Biochemist: The target is the cyclin N-terminal domain of human Cyclin-J: DIHQALRYKELKLPSYKGQSPQLSLRRYFADLIAIVSNRFTLCPSARHLAVYLLDLFMDRYDISIQQLHLVALSCLLLASKFEEKEDSVPKLEQLNSLGCMTNMNLVLTKQNLLHMELLLLETFQWNLC

The starting binder is an antibody Fv: VH: QVQLVQSGAEVKKPGASVKVSCKASGYTSIYYLMHWVRQAPGQGLEWMGYILIYYGEEKYAQNFQDRVTMTRDTSISTAYMELSRLRSDDTAVYYCARRSHGIFNGALDYWGQGTTVTVSS VL: DIVMSQSPSSLSASVGDRVTITCKSSQSLYDSATGHNLLAWYQQKPGKSPKLLIYWASTRASGVPDRFSGSGSGTDFTLTISSLQPEDFATYYCQQELEDTTFGQGTKLEIK

Here is the predicted structure of the unmutated complex.
């Protein structure tokens, strides 16, 4: 079961040792995930899973600061789909209304979220092996 | 080296249906979209829709919404496109296509060889 | 729906010529979340499947010769072939990937 596997992996988070320039931002985006999860009243398991997915992704990919907001919010969205009822999952419009998005003139599209979800699922499946 | 191999040419009468298959081989995941694109003789490329292979969910172009059905069978790495109530202007080559992995990679870089469907009385 | 318009519809040229094909979209193809313009160019020879040439407006796909280049941003995009070769006579399509996929109508490049 993917839900149980994700929870098990959460408890055994890998040591982050990349030389990626976004390592100094990991704390910021983990905090962003926590703040946004509280705003949408998501359960703690959703927040913890989102941080785990973020860490897996950042360990494998070098991405720009512009792209990290897409990644972090996509991690939270995917985690909420696993851990929450469907009507509690944040919607695209709600994510785009966040202050961090408007302050940076960032707009997520349905295509962004779709492709990012597929990439995160693939990334997680690699780590199950 | 993902390869997409489609089923063979079809000749159909108006009012019939056609189902084209697209088998993916090589190293491949199930976390992707398979697009279907057709091309009538002497015409350009026309997007018909896609199917999310993992979820089995589809999105169809508006002018095909009523007549197209896209499915897949992940156990044999095969996607299908069925077009019903065929008309002579559905005569075309039908392609499956997919993009590379991830949001950060390119566009439709894997294409099937195409399946010619001829609709004639 | 995003409308893609290519010009010219057809073009005659000789081996060694520099050619330029343009593509205009009805709305900006800039994707702020990724930082890319989501426009691709394809080459299609008669009887063959399309082949990806350029993605993200200006990034050359693997194995595509240096003579092919893409440029532009927002709504205006250009494919340039710097020195035509005999194998370049084909039809070229642009494609947007921002919202639902749409293709330009194509530009047929013929030998003069």
């Amino acid at each position: 079961d993917i839900h149980q596997a994700l929870r098990y992996k959460e408890l055994k988070l890998p040591s982050y040792k990349g030389q990626s320039p976004q390592l100094s931002l990991r704390r910021y985006f983990a905090d962003l995930i926590a703040i946004v999860s509280n705003r949408f009243t998501l359960c703690p398991s959703a927040r913890h899973l989102a941080v785990y997915l973020l860490d897996l992704f950042m360990d494998r990919y070098d991405i720009s600061i512009q792209q990290l907001h897409l990644v972090a919010l996509s991690c939270l969205l995917l985690a909420s789909k696993f851990e929450e009822k469907e009507d509690s999952v944040p919607k695209l419009e709600q994510l785009n209304s966040l202050g961090c998005m408007t302050n940076m003139n960032l707009v997520l599209t349905k295509q962004n979220l779709l492709h990012m979800e597929l990439l995160l699922l693939e990334t997680f499946q690699w780590n199950l092996c | 080296q993902v390869q997409l191999v489609q089923s063979g040419a079809e000749v159909k009468k108006p009012g019939a249906s056609v189902k084209v298959s697209c088998k993916a081989s090589g190293y491949t995941s199930i976390y992707y979209l398979m697009h279907w694109v057709r091309q009538a003789p002497g015409q350009g490329l026309e997007w018909m829709g896609y199917i999310l292979i993992y979820y089995g969910e589809e999105k169809y172009a508006q002018n095909f919404q009523d007549r197209v059905t896209m499915t897949r069978d992940t156990s044999i790495s095969t996607a299908y496109m069925e077009l019903s109530r065929l008309r002579s202007d559905d005569t075309a080559v039908y392609y499956c296509a997919r993009r590379s992995h991830g949001i950060f990679n390119g566009a439709l870089d894997y294409w099937g060889q195409g399946t010619t469907v001829t609709v004639s009385s | 729906d995003i409308v893609m318009s290519q010009s010219p519809s057809s073009l005659s040229a000789s081996v060694g010529d520099r050619v330029t094909i343009t593509c205009k979209s009805s709305q900006s193809l800039y994707d702020s979340a990724t930082g890319h313009n989501l426009l691709a160019w394809y080459q299609q020879k008669p009887g063959k499947s399309p082949k990806l040439l350029i993605y993200w407006a200006s990034t050359r796909a693997s194995g595509v010769p240096d003579r092919f280049s893409g440029s532009g941003s927002g709504t205006d995009f250009t494919l340039t072939i710097s020195s035509l070769q005999p194998e370049d006579f084909a039809t070229y399509y642009c494609q947007q990937e921002l919202e639902d996929t749409t293709f330009g109508q194509g530009t047929k490049l013929e030998i003069k």

Where do they meet?

Structural biologist: Every structure and outcome here is a prediction, not an experimental result. HC and LC mark the antibody's heavy and light chains, each numbered sequentially. The HC loops lie along a target helix bearing Leu114, His115, Glu117, Leu118, Leu121 and Glu122, while HC Phe104 reaches target Phe57, Ile63 and Gln67. The first LC loop hydrogen-bonds to target Gln66, Gln67, Val107 and Asn112.

Biochemist: Call the best design so far the baseline. What verdict would you give HC Gly102 to Tyr?

Structural biologist: Neutral; predicted binding is flat. Glycine, in the third HC loop, only grazes target Leu119. Tyrosine hydrogen-bonds to target Asn112 and rests against His115 and Met116, but HC His101 loses target Glu122, which may offset the gain. Glycine stays.

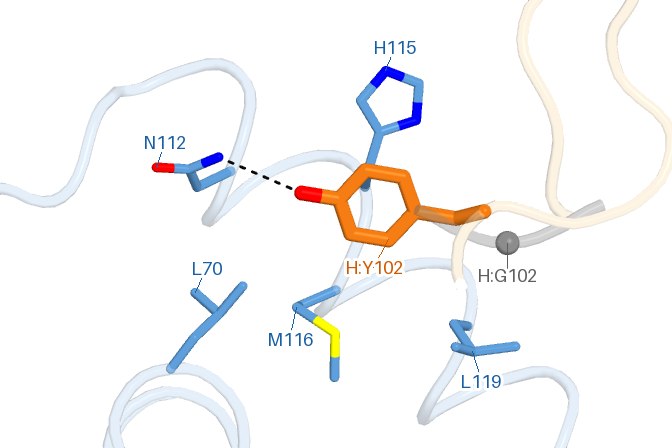
HC Gly102 to Tyr, old residue in gray and new in orange, with target Leu70, Asn112, His115, Met116 and Leu119 in blue. Only one of the repeated predictions is pictured each time, with dashes for its possible hydrogen bonds; the text counts only contacts that most of the models share.

Biochemist: Consider LC Thr34 to Ile. Does it raise, lower, or preserve binding?

Structural biologist: Preserves it, in the model. This first-loop residue bonds to target Gln67 through its backbone, which isoleucine does too. The baseline stands.

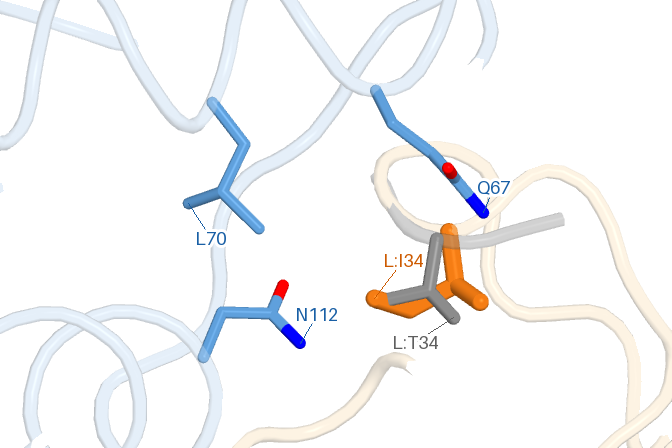
LC Thr34 to Ile, with target Gln67, Leu70 and Asn112.

Biochemist: What's LC Gly35 to Asp likely to do?

Structural biologist: Likely enhance binding, the prediction says. Glycine hardly reaches target Gln66, whereas aspartate lies against it, probably extending the loop's hold on that polar side chain. This becomes the baseline.

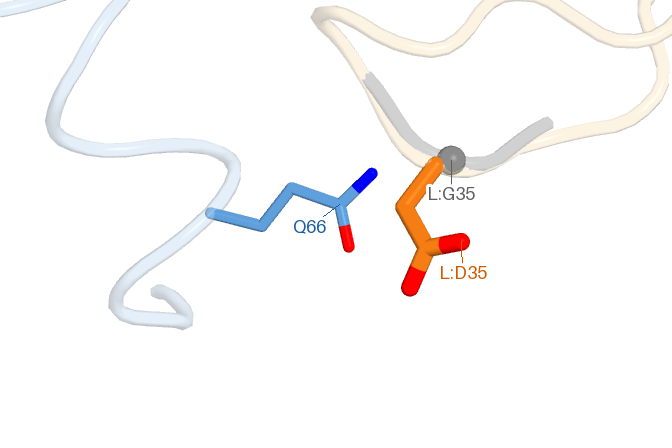
LC Gly35 to Asp, with target Gln66.

Biochemist: Give a verdict on HC Phe104 to Leu: tighter, looser, or the same?

Structural biologist: Predicted to be far looser. In the baseline, the ring sits against target Ile63, Gln67 and Leu70. With leucine the complex cannot be placed reliably, so its contacts are unknown. A smaller, branched side chain may fill that space poorly. Phenylalanine stays.

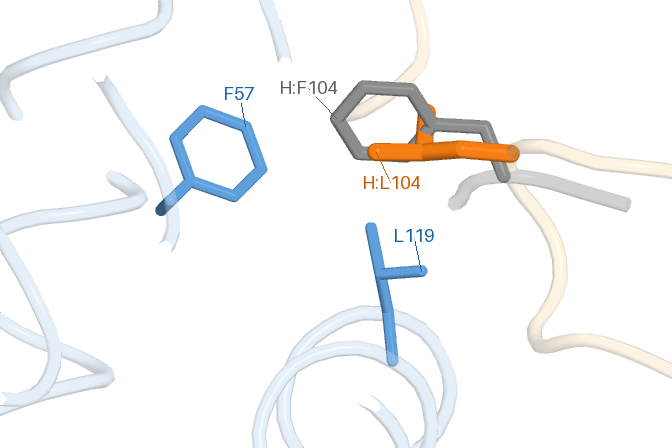
HC Phe104 to Leu, the old binder overlaid on the new pose, with target Phe57 and Leu119.

Biochemist: Suppose someone changes LC Thr34 to Ala. Is that an upgrade?

Structural biologist: No, more of a wash for predicted binding, so threonine remains. The backbone bond to target Gln67 survives again. With isoleucine and alanine both tolerated, the side chain seems to matter little.

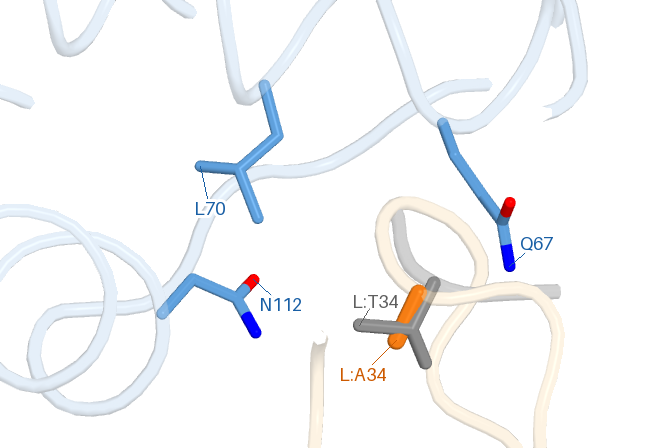
LC Thr34 to Ala, with target Gln67, Leu70 and Asn112.

Biochemist: What verdict would you give LC Glu97 to Gln?

Structural biologist: Neutral; computed binding is flat. Glutamate, in the third LC loop, makes a backbone hydrogen bond to target Gln111, which glutamine merely brushes. New packing elsewhere, including HC Tyr50 against target Leu114, may compensate. The change is dropped.

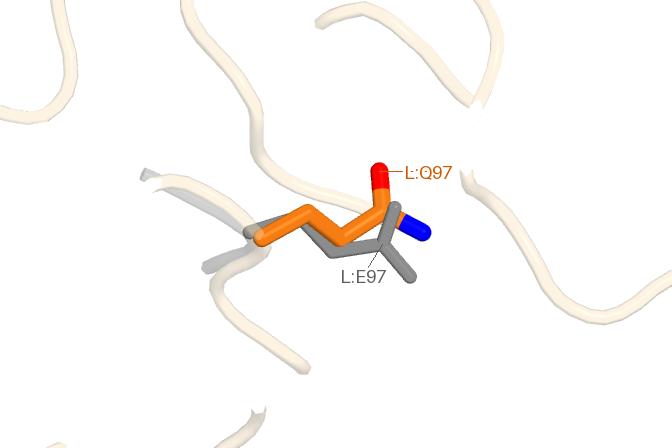
LC Glu97 to Gln, with no target residue near enough to draw.

Biochemist: Consider HC Arg99 to Gln. Is binding raised, lowered, or preserved?

Structural biologist: Preserved, as modelled. Arginine both hydrogen-bonds to target His115 and leans on it, and glutamine does the same, suggesting that the positive charge is dispensable. The baseline holds this round.

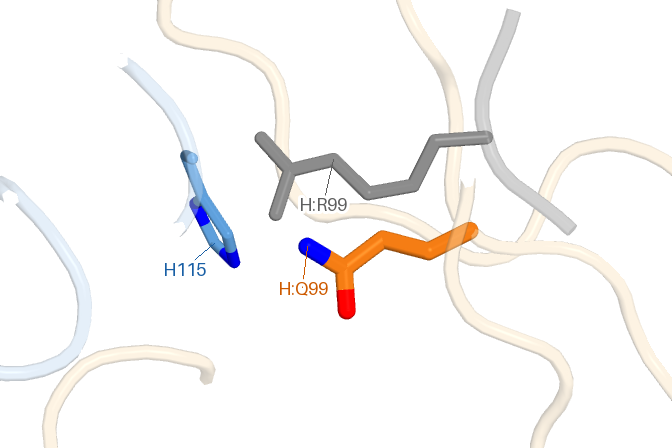
HC Arg99 to Gln, with target His115.

Biochemist: What's LC Ser32 to Asn likely to do?

Structural biologist: Likely diminish binding, by the prediction. Serine touches target Leu106 and hydrogen-bonds to Gln66 and the Val107 backbone. Asparagine keeps all that and adds a bond to the target Asn105 backbone, so local contacts don't explain the decline. Farther off, HC Ser29 and HC His101 lose bonds to target Glu122, though such losses also accompany neutral changes. Serine stays.

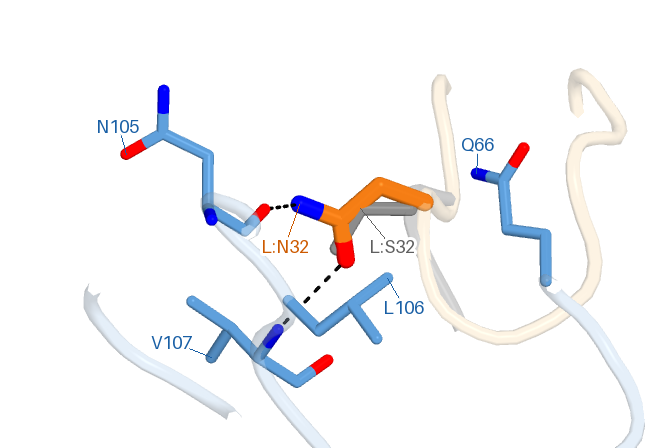
LC Ser32 to Asn, with target Gln66, Asn105, Leu106 and Val107.

Biochemist: Your verdict on HC Ile103 to Val: tighter, looser, or the same?

Structural biologist: About the same, as computed. Isoleucine nestles among target Phe57, Tyr61 and Leu119; valine keeps those and adds Ile63. This hydrophobic patch apparently accepts a slightly shorter branch, but isoleucine is retained.

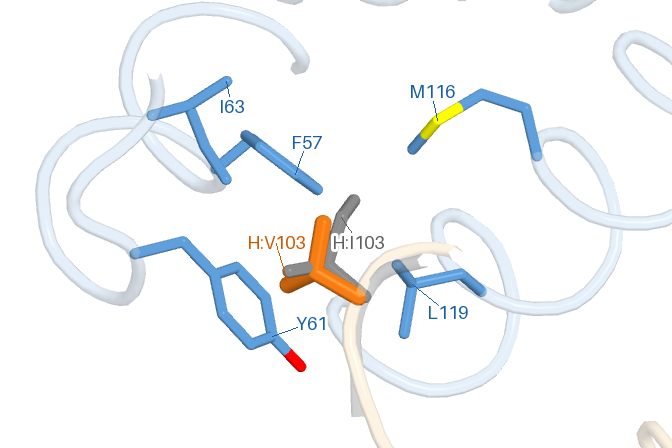
HC Ile103 to Val, with target Phe57, Tyr61, Ile63, Met116 and Leu119.

Biochemist: Would HC His101 to Tyr be an upgrade?

Structural biologist: No, the model calls it a wash. Histidine touches and hydrogen-bonds to target Glu122, while tyrosine settles against target His115 and Leu118. HC Tyr27 picks up a bond to that glutamate, perhaps evening the trade. Histidine stays.

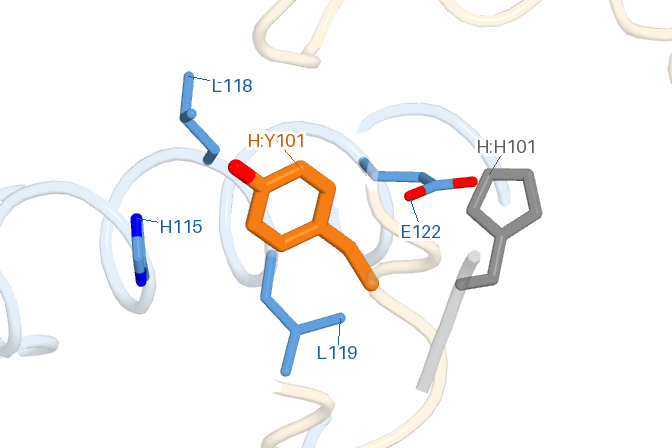
HC His101 to Tyr, with target His115, Leu118, Leu119 and Glu122.

Biochemist: What verdict would you give HC Tyr55 to Lys?

Structural biologist: Mildly favourable; predicted binding goes up slightly. Tyrosine, in the second HC loop, hydrogen-bonds to target Glu117, whereas lysine makes only glancing contact. A positive charge near that carboxylate may help, as may new packing of HC Leu52 against target Leu118. Lysine joins the baseline.

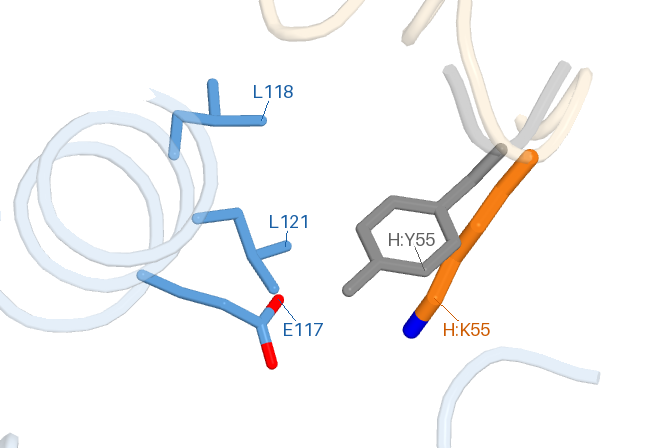
HC Tyr55 to Lys, with target Glu117, Leu118 and Leu121.

Biochemist: Consider HC Ile103 to Pro. Does it raise, lower, or preserve binding?

Structural biologist: It is expected to preserve it. Isoleucine now contacts target Phe57, Tyr61, Ile63 and Leu119, and proline keeps only Tyr61 and Ile63. Partial nonpolar cover of this patch seems sufficient. The baseline is unchanged.

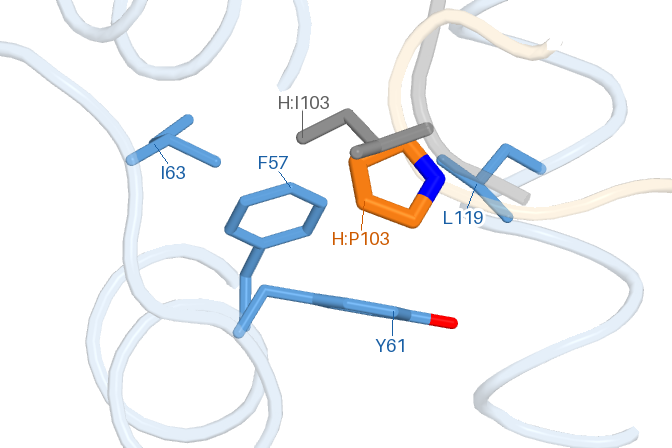
HC Ile103 to Pro, with target Phe57, Tyr61, Ile63 and Leu119.

Biochemist: What's HC Leu33 to Phe likely to do?

Structural biologist: Likely diminish binding, according to the model. Leucine, in the first HC loop, meets target Leu114 and Leu118. Phenylalanine also reaches target His115, but HC Tyr27 loses target Glu122 and HC Tyr54 loses its bond to target Glu117. Other contacts form, so the cause is uncertain; the ring may be too bulky to sit well against the helix. Leucine stays.

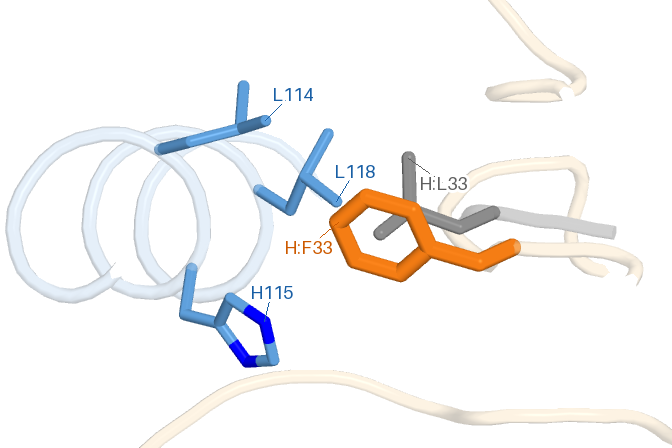
HC Leu33 to Phe, with target Leu114, His115 and Leu118.

Biochemist: Give a verdict on HC Gly102 to Ile: tighter, looser, or the same?

Structural biologist: The same, by prediction. Glycine skims target Leu119, and isoleucine finds no consistent partner. As with tyrosine, extra bulk here brings no net benefit, so glycine remains.

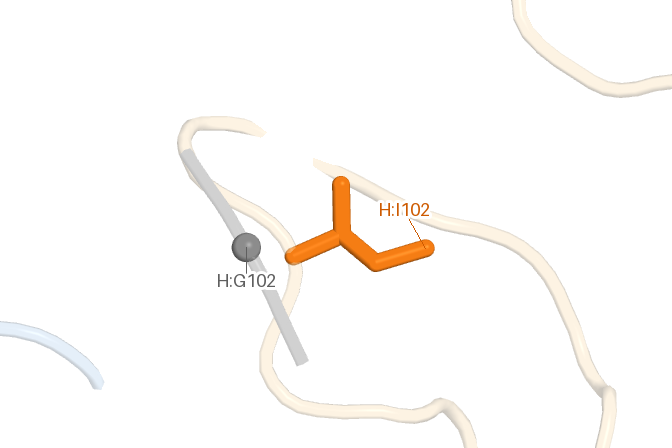
HC Gly102 to Ile, with no target residue near enough to draw.

Biochemist: Suppose someone changes LC Asp100 to Gly. An upgrade?

Structural biologist: No, a wash for modelled binding. Either residue bonds to target Gln111 through its backbone, which probably explains why the carboxylate is not missed. Aspartate stays.

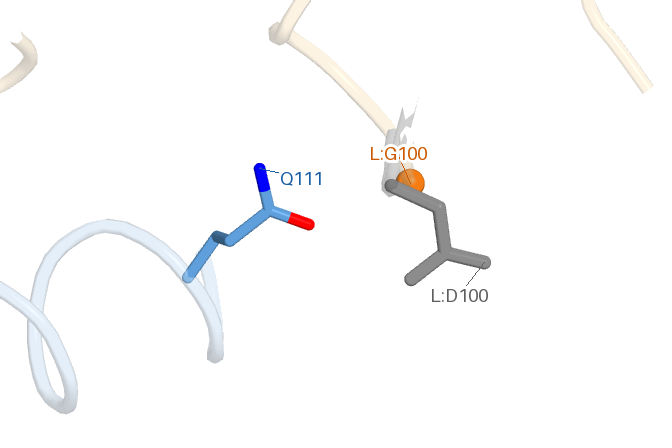
LC Asp100 to Gly, with target Gln111.

Biochemist: What verdict would you give HC Tyr31 to His?

Structural biologist: Neutral; expected binding is flat. Tyrosine lies across target Leu121, Glu122 and Gln125. Histidine covers these plus Leu118, and hydrogen-bonds to Glu122 and Gln125. Such bonds may do little more than replace bonds to water, and HC His101 loses its own to target Glu122. Tyrosine is kept.

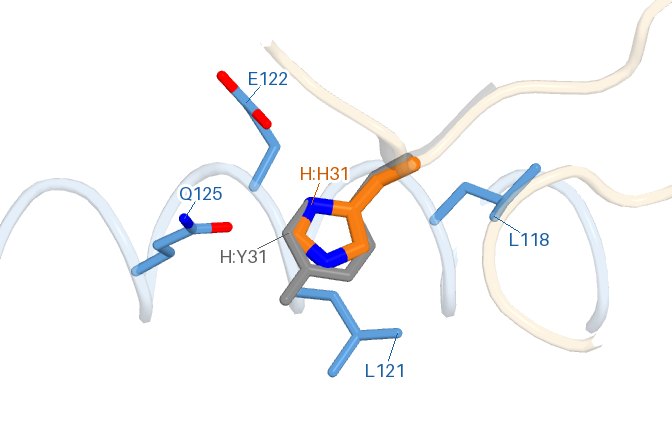
HC Tyr31 to His, with target Leu118, Leu121, Glu122 and Gln125.

Biochemist: Consider HC Phe104 to Tyr. Is binding raised, lowered, or preserved?

Structural biologist: Preserved, in the prediction. Phenylalanine contacts target Ile63, Gln67, Leu70 and Val71, while tyrosine rests on target Tyr61 instead. Set beside the leucine round, this suggests that an aromatic ring matters even when its partners differ. Phenylalanine stays.

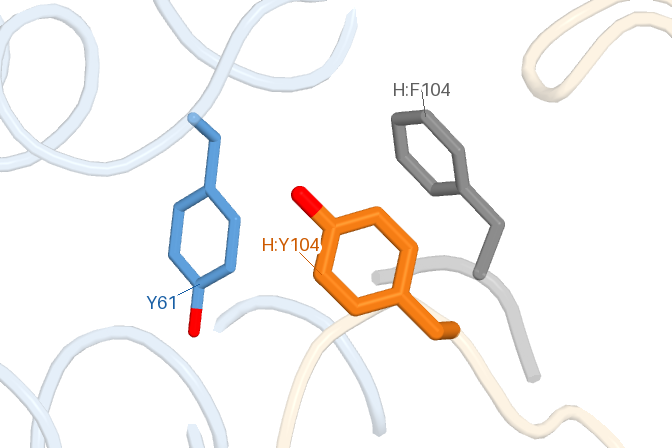
HC Phe104 to Tyr, the old binder overlaid on the new pose, with target Tyr61.

Biochemist: What's HC Gly106 to Tyr likely to do?

Structural biologist: Likely enhance binding, as computed. This glycine in the third HC loop has no stable target contact. Tyrosine hydrogen-bonds to target Asn112 and lies against His115, taking over packing from HC Arg99. Tyrosine at HC 102 reaches both residues without benefit, so the ring may be better placed here, though the baselines differ. The change is carried forward.

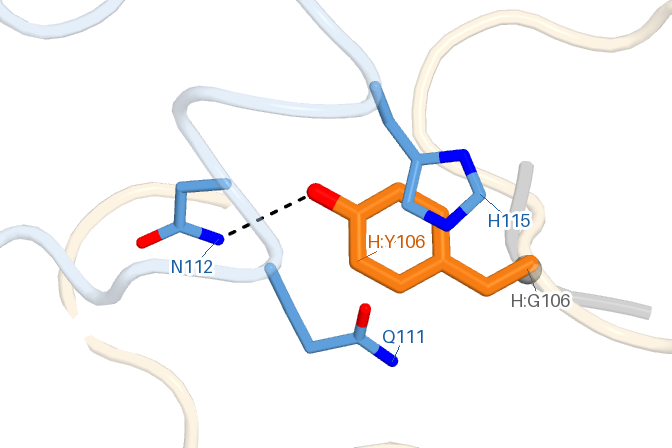
HC Gly106 to Tyr, with target Gln111, Asn112 and His115.

Biochemist: Which design comes out best overall?

Structural biologist: The one combining LC Gly35 to Asp, HC Tyr55 to Lys and HC Gly106 to Tyr, predicted to bind far better than the start, with a confidently modelled interface: VH: QVQLVQSGAEVKKPGASVKVSCKASGYTSIYYLMHWVRQAPGQGLEWMGYILIYKGEEKYAQNFQDRVTMTRDTSISTAYMELSRLRSDDTAVYYCARRSHGIFNYALDYWGQGTTVTVSS VL: DIVMSQSPSSLSASVGDRVTITCKSSQSLYDSATDHNLLAWYQQKPGKSPKLLIYWASTRASGVPDRFSGSGSGTDFTLTISSLQPEDFATYYCQQELEDTTFGQGTKLEIK

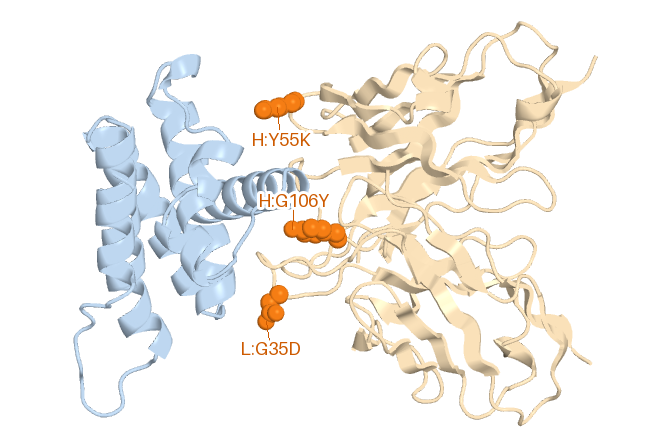
The whole final complex, target in pale blue and binder in pale orange, with side chains that differ from the start as orange spheres.

Biochemist: So what does this target want from a binder?

Structural biologist: The predictions favour an aromatic ring at HC 104, where phenylalanine meets target Ile63, Gln67 and Leu70, beside a nonpolar residue at HC 103. Along the helix, they favour leucine at HC 33 against target Leu114 and Leu118, accept tyrosine or histidine at HC 31, and slightly prefer lysine to tyrosine at HC 55, near target Glu117.

The first LC loop supplies hydrogen bonds, with serine preferred to asparagine at LC 32. Two glycine sites reward a side chain: aspartate at LC 35 against target Gln66, and tyrosine at HC 106 against target Asn112 and His115.

The changes tried at HC 102, or where the backbone makes the contact, as at LC 34 and LC 100, offer little. The predictions argue against leucine at HC 104 and against extra bulk at HC 33 or LC 32, where the larger residues add contacts yet fare worse.